Nanobody design against the anti-sigma F factor antagonist

The site on the anti-sigma F factor antagonist from Clostridiaceae posed a mixed chemical problem. Its helices displayed isoleucine, leucine and methionine among serines, glycines and charged residues, so a binder had to cover greasy surface while accommodating the polar groups beside it. Nothing here was measured experimentally: all structures and effects on binding were computed predictions.

Target sequence: MRIHFETIYNNLVIKLNGELDHHTAEEIRDEIDKEIDNNNVKNIIFDLEDMHFMDSSGIGVVIGRYKKVQKLGGQAAVINMNNRVERIFKMSGLFNIVKKFENKKEALERL

Starting nanobody sequence: DVQLVESGGGLVQPGGSLRLSCAASESISDPYFAAWYRQGPGEQRELVAVIQILDITKYADSVKGRFTISRDNAKNMVYLLMSNLRPEDTAVYYCNRDLYEPWGQGTQVTVSS

The two are predicted to dock like this:
């Protein structure tokens, strides 16, 4: 599992490659939190193009990062989900707290 | 492998009540959603109730106002309280707590006059 960050103005794009599960969740959480704290981040955008698996630990990572940016007055978004990951977002109710956009350009324009 | 064990079914008269329980054989870390499904004789398995993050609940139209899904995260348990039961509620009831977990054996609910 690898994380790639791109900061665009006050938006942090978080590209997650691989699987977000109980083995990887703690490190991913810590790396995202460090990046948010070390930059003037308001909004976060999860880019899930290369994510193929996510479990309940992954749902927790998303919820936690949403709560963190909410304290900063910001929003959380997701782009590029495959059908499998999108079903997880639907069934868990994650779309109640995370906005879905079609791509990075749309997310940056609407956040 | 995590096994789901449904219990609490039985034979009940119309208008009666039952509480179904769903336990996991192993700990499920922070199950952010849970659902109950049912399958009647010769029918497809259908969604009955779901509880999501923020404890948001949703129900099939056929059971709204009669069934209540709940959970106890400390005990890693999910429940379905069924009230005012009808013969058409007769089915095997299954819980699901992760999209990727296999189905359990289910628990039979039979509502007959």
């Amino acid at each position: 599992m690898r994380i790639h960050f791109e900061t665009i103005y006050n938006n942090l794009v978080i590209k997650l490659n691989g699987e977000l599960d109980h083995h990887t969740a703690e490190e991913i959480r810590d790396e995202i939190d460090k990046e948010i704290d070390n930059n003037n981040v308001k909004n976060i955008i999860f880019d899930l193009e290369d994510m193929h698996f996510m479990d309940s630990s992954g749902i927790g990572v998303v919820i936690g990062r949403y709560k963190k940016v909410q304290k900063l007055g910001g929003q959380a978004a997701v782009i590029n989900m495959n059908n499998r990951v999108e079903r997880i977002f639907k069934m868990s109710g994650l779309f109640n707290i995370v906005k879905k956009f079609e791509n990075k350009k749309e997310a940056l324009e609407r956040l | 492998d995590v096994q789901l064990v449904e219990s609490g079914g039985g034979l009940v008269q119309p208008g009666g009540s039952l509480r179904l329980s769903c336990a996991a054989s192993e700990s499920i870390s922070d199950p952010y959603f849970a659902a109950w499904y049912r399958q009647g004789p010769g029918e497809q398995r259908e969604l009955v109730a779901v509880i999501q993050i923020l404890d948001i609940t949703k129900y099939a139209d056929s059971v709204k106002g009669r069934f209540t899904i709940s959970r106890d995260n400390a005990k890693n348990m999910v429940y379905l309280l069924m009230s005012n039961l009808r013969p058409e509620d007769t089915a095997v009831y299954y819980c699901n707590r992760d999209l990727y977990e296999p189905w359990g054996q289910g628990t039979q609910v039979t509502v007959s006059s």

Residues were numbered sequentially along each chain, without an antibody numbering scheme. In the starting model, the binder's CDR1 lay against the target's S56–I63 stretch and M91/S92, CDR2 followed K90–I97, and CDR3 reached target F53 and R84–M91. All mutations were in the binder. Each variant was built on and compared with the reference, the best design up to that point, which was initially the starting nanobody.

1. P31I/F33I scored about level with the reference and was not kept. Binder position 31 in CDR1 had no lasting contact as either residue. I33 met target M91 and S92 as the phenylalanine had, suggesting that an aromatic ring was dispensable there, although binder I53 lost its packing against S92.

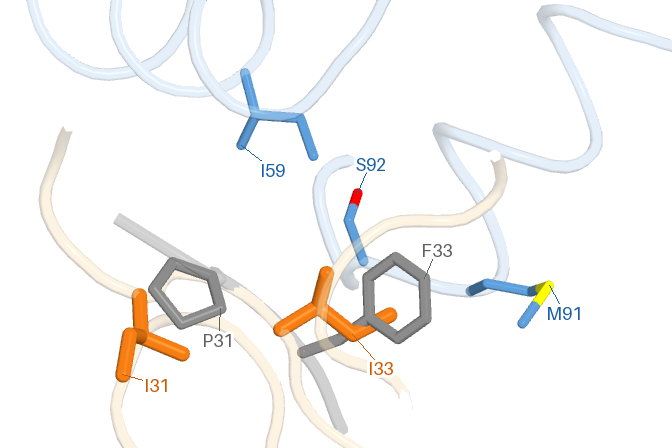
P31I/F33I near target I59, M91 and S92, with old side chains in gray, new ones in orange and target residues in blue. These views use one predicted model apiece and draw its polar contacts as dashes; the description keeps to bonds found in a majority of the models.

2. Y32R/I53T was predicted to diminish binding sharply, and no reliable pose emerged. Binder Y32 in CDR1 had covered target S56, I59, G60 and I63, while I53 in CDR2 had rested against S92, G93, L94 and I97. A charge and a small polar side chain probably suited these largely nonpolar surfaces poorly.

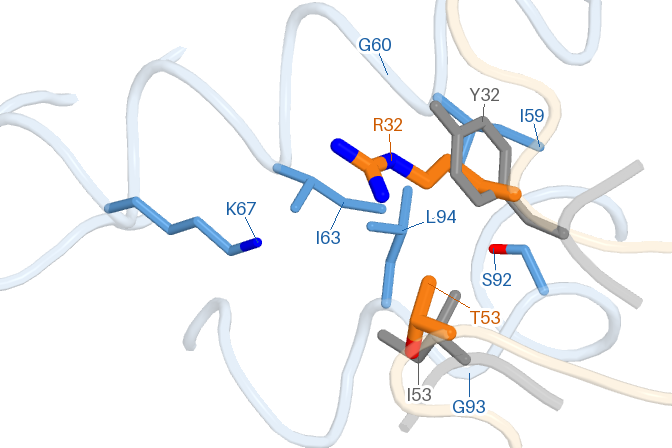
Y32R/I53T with target I59, G60, I63, S92 and L94.

3. F33P/A34T scored far below the reference and could not be placed with confidence. Binder F33 had touched target M91 and S92, whereas A34 had no regular contact. Proline restricts the backbone and lacks an amide hydrogen, so it may have distorted the end of CDR1, though threonine could also have contributed.

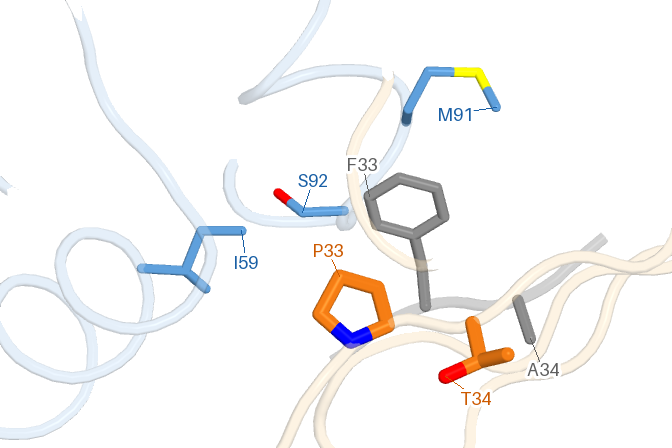
F33P/A34T beside target I59, M91 and S92.

4. With F33V/I56Q, predicted binding fell steeply and the pose became uncertain. Valine may have been too short to cover target M91 and S92 as phenylalanine and isoleucine had. Glutamine simultaneously replaced the CDR2 isoleucine lying against target N96, so the cause stayed unresolved.

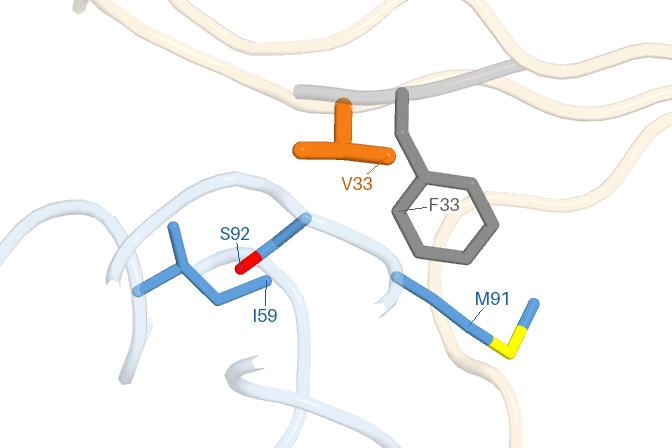
F33V with target I59, M91 and S92.

5. Y32R/I53L also scored far below the reference, without a dependable pose. Leucine preserved the hydrophobicity of binder I53 near target L94 and I97, but arginine again displaced the ring covering I59 and I63. The shared Y32R was a natural suspect, yet leucine's different branching could have mattered too.

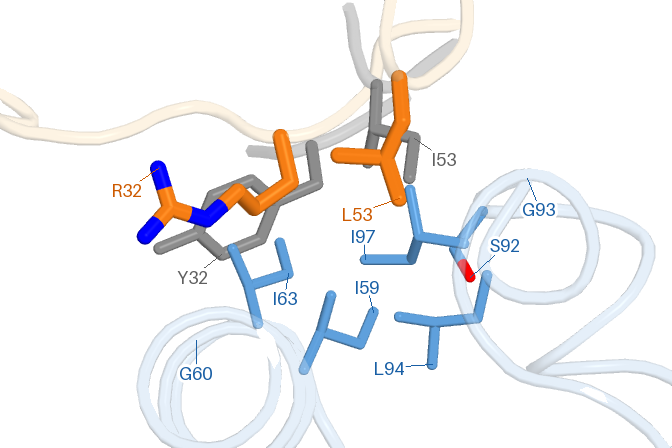
Y32R/I53L among target I59, I63, S92, L94 and I97.

6. F33L/I53H was predicted to diminish binding greatly, leaving no trustworthy arrangement of the chains. Leucine kept a nonpolar group at the position that had faced target M91. Histidine, a flat polar ring replacing the isoleucine against target L94 and I97, seemed the likelier mismatch.

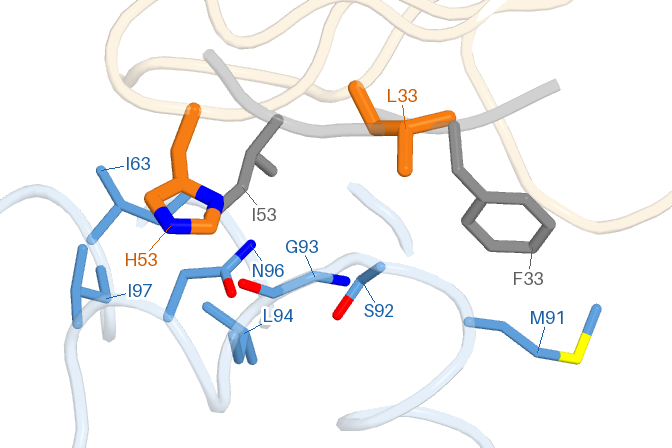
F33L/I53H near target M91, S92, L94 and I97.

7. I53L/L54V fell far below the reference and gave no credible pose. Both CDR2 mutations were conservative, and binder L54 had only grazed target I97. Moving the branch points of adjacent side chains may have disturbed the loop, including the backbone hydrogen bond from binder I53 to target S92.

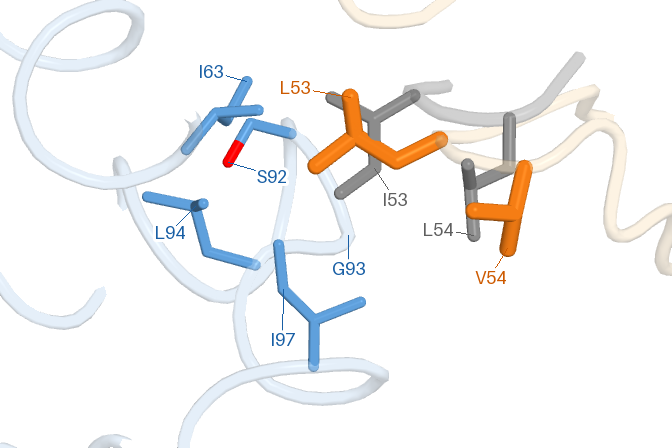
I53L/L54V with target I63, S92, L94 and I97.

8. I53Y/I56E scored below the reference, and its placement was unreliable. Tyrosine brought bulk and a hydroxyl to the position that had fitted against target S92–L94 and I97, while glutamate put a charge where isoleucine had met target N96. Either could have been responsible.

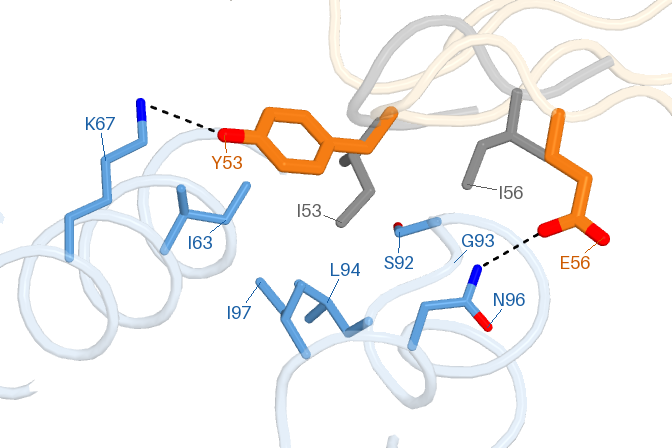
I53Y/I56E beside target I63, L94, N96 and I97.

9. S29G/I56L left predicted binding essentially unchanged and was not adopted. Binder L56 retained the contact with target N96. The backbone hydrogen bond between CDR1 residue 29 and target S56 disappeared, as did the contact of binder Y100 with target F53, so neither appeared essential here.

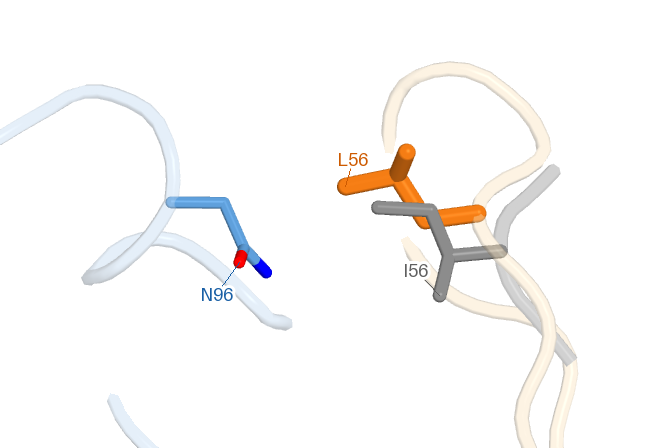
I56L next to target N96.

10. For Q52F/Y100T, the prediction was greatly diminished binding with no settled pose. Binder Q52 in CDR2 had hydrogen-bonded to the backbone of target K90 and M91, which a phenyl ring cannot do. In CDR3, Y100 had touched target F53 and I88 and hydrogen-bonded to R84, probably beyond threonine's reach. The two effects could not be separated.

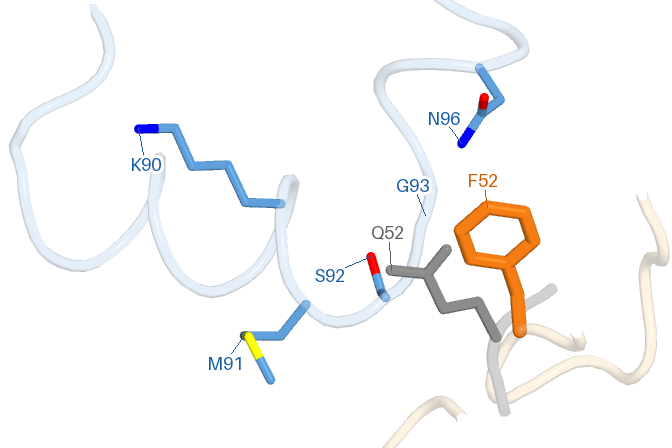
Q52F with target K90, M91, S92 and G93.

11. F33I/L54F was predicted to boost binding and became the reference. Where binder L54 had merely brushed target I97, F54 spread across I63, K67 and I97. Binder I33 now met target I59 and S92, and framework L47 reached M91, while the binder's I56 and L99 lost touch with target N96 and R87, respectively. Since F33I had been part of a neutral pair in variant 1, the ring's wider nonpolar coverage was the likelier source of the gain, though it was never tested alone.

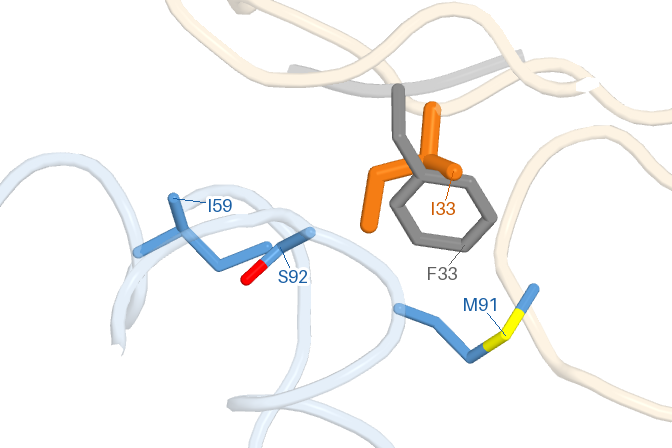
F33I near target I59, M91 and S92.

12. I33L/Y100R scored on a par with the new reference and was set aside. Binder L33 traded target I59 and S92 for M91. Binder Y100 had by now lain against target F53 and D55; arginine kept the former contact and formed a salt bridge with the latter. Binder D98 also engaged target D55 and S56, but Q52 lost its hydrogen bond to the K90 backbone, so gains and losses may have cancelled.

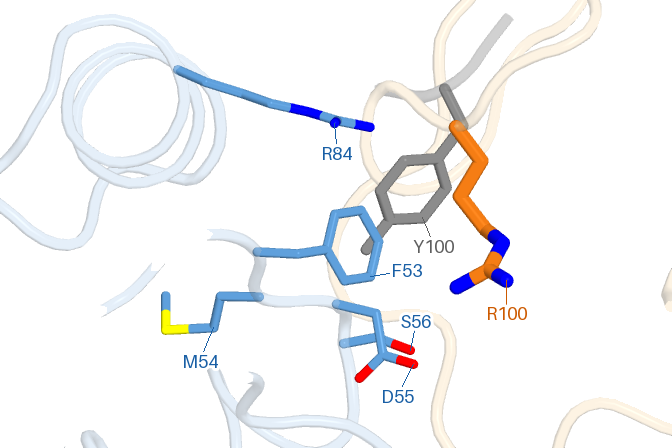
Y100R with target F53, D55, S56 and R84.

13. I53V/F54L scored below the reference. Binder V53 kept the backbone hydrogen bond to target S92 but no longer reached I97, and L54 touched I97 without the ring's contacts to I63 and K67. The binder's I33 and L47 also lost target I59 and M91, respectively, although I56 regained N96. The smaller side chains apparently left this hydrophobic patch underfilled.

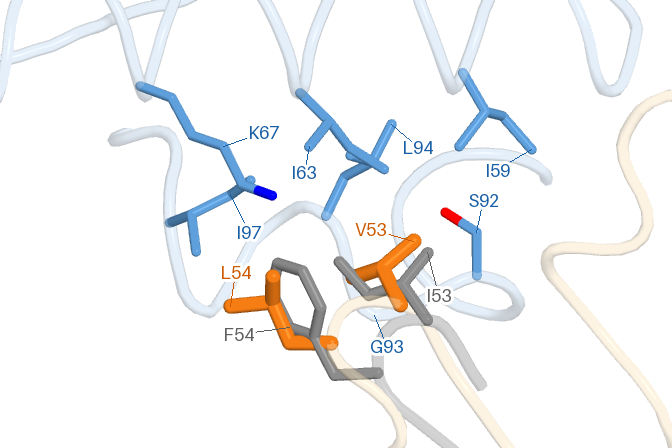
I53V/F54L among target I63, K67, L94 and I97.

14. P31R/Y100L made no appreciable difference to predicted binding, and the reference stayed. Binder P31 had only skimmed target S56, and arginine found no stable partner. Binder L100 held on to target F53 while giving up D55, suggesting that a long side chain could serve there without being aromatic.

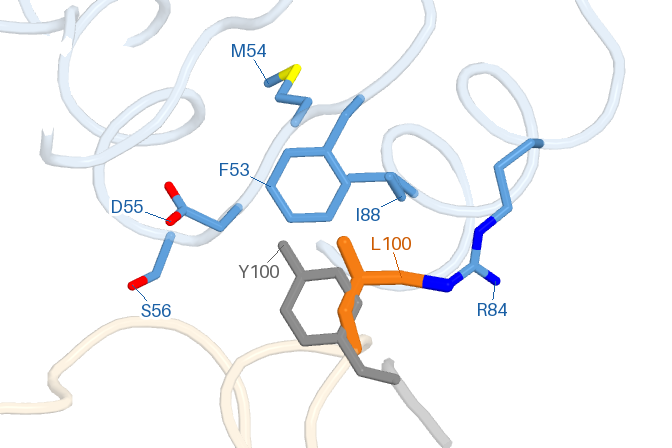
Y100L beside target F53, D55, R84 and I88.

15. D30N/I53E was predicted to diminish binding severely, and no convincing pose remained. Binder D30 in CDR1 had made only glancing contact with target S56 and S57. Glutamate looked the more disruptive mutation, since a carboxylate among target I63, L94 and I97 would lose hydration with little compensation.

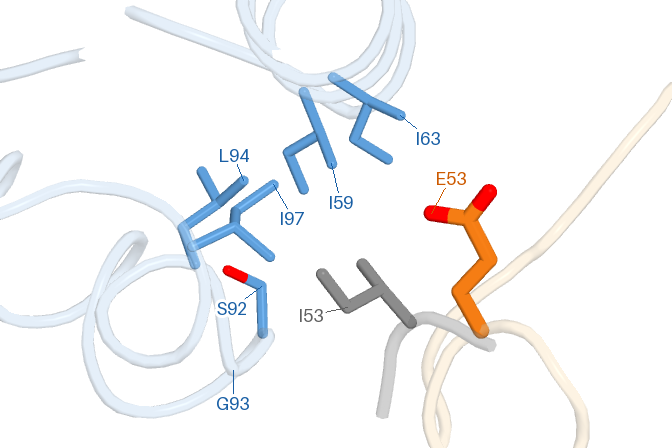
I53E laid onto the reference's pose, with target I63, S92, L94 and I97.

16. D30G/K58R scored about the same as the reference and was not retained. Glycine dropped the faint contacts with target S56 and S57, R58 in CDR2 just brushed target N96, and binder Y100 exchanged target D55 for R84. Tolerance of glycine at position 30 supported the inference that I53E had driven the previous loss.

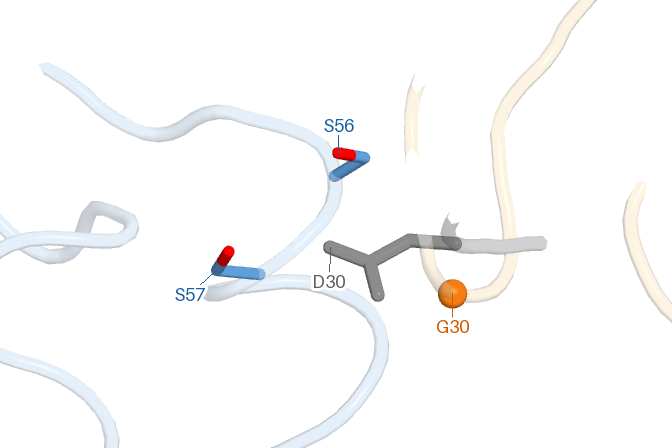
D30G near target S56 and S57.

17. P31I/A34L scored far above the reference and replaced it. Binder I31 only grazed target S56, as proline had, and L34 made no persistent target contact, so direct contacts did not explain the gain. Elsewhere, binder Y32 gained a backbone hydrogen bond to target S56, I33 reached I88, and D98 met D55. Removing proline and adding bulk at position 34 may have repositioned CDR1, but neither mutation was isolated.

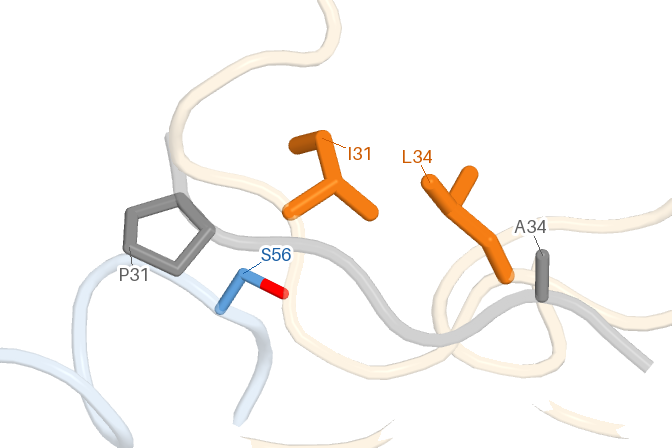
P31I/A34L with target S56.

18. I53F/L99V was predicted to diminish binding substantially. Binder F53 retained the isoleucine's partners and its backbone hydrogen bond to target S92, but neighbouring F54 lost target I97, perhaps through crowding. In CDR3, the shorter V99 kept target I88 and M91 but lost R87. Either change could have loosened the fit.

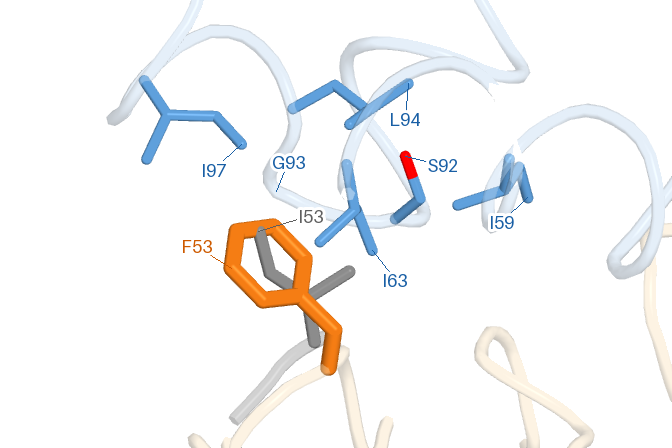
I53F among target I63, S92, L94 and I97.

19. I53V/F54L, now on the reference carrying I31 and L34, scored far below it. Binder V53 preserved the backbone hydrogen bond to target S92 but lost L94 and I97. F54 had by then touched only target I97, and leucine lost even that. As in variant 13, shrinking both side chains seemed to uncover the hydrophobic patch.

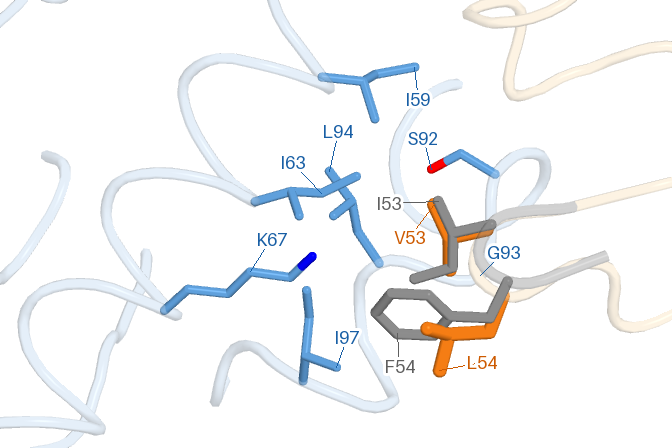
I53V/F54L with target I63, K67, L94 and I97.

The best design was variant 17, which carried P31I/F33I/A34L/L54F relative to the start. It scored far above the starting nanobody, and its interface was modelled with confidence.

Final nanobody sequence: DVQLVESGGGLVQPGGSLRLSCAASESISDIYILAWYRQGPGEQRELVAVIQIFDITKYADSVKGRFTISRDNAKNMVYLLMSNLRPEDTAVYYCNRDLYEPWGQGTQVTVSS

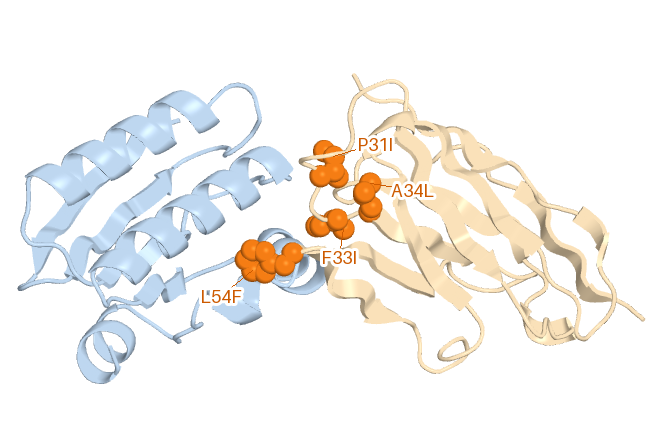
The final complex, with the target in pale blue, the binder in pale orange and side chains that differ from the start as orange spheres.

For this target, the predictions favored well-fitted nonpolar side chains supported by hydrogen bonds involving the backbone. In CDR2, binder I53 covered target I63, L94 and I97 and bonded to the S92 backbone, with aromatic F54 beside it on I97 and the Q52 amide engaging the K90 and M91 backbone. In CDR1, they favored the Y32 ring over target S56, I59 and I63, and a sizeable hydrophobe at position 33 against I59, I88 and M91, supported by the I31/L34 pair despite its minimal direct contact. In CDR3, L99 covered target I88 and M91 and D98 hydrogen-bonded to S56, while position 100 accepted tyrosine, arginine or leucine against target F53.

The predictions chiefly disfavored replacing binder I53: every variant that did so scored lower, whether the substitute was polar, charged, smaller, aromatic or simply leucine. Arginine at 32, proline or valine at 33, phenylalanine at 52, valine at 99 and threonine at 100 also appeared only in poorer designs. Because mutations always came in pairs, these were patterns to avoid rather than isolated effects.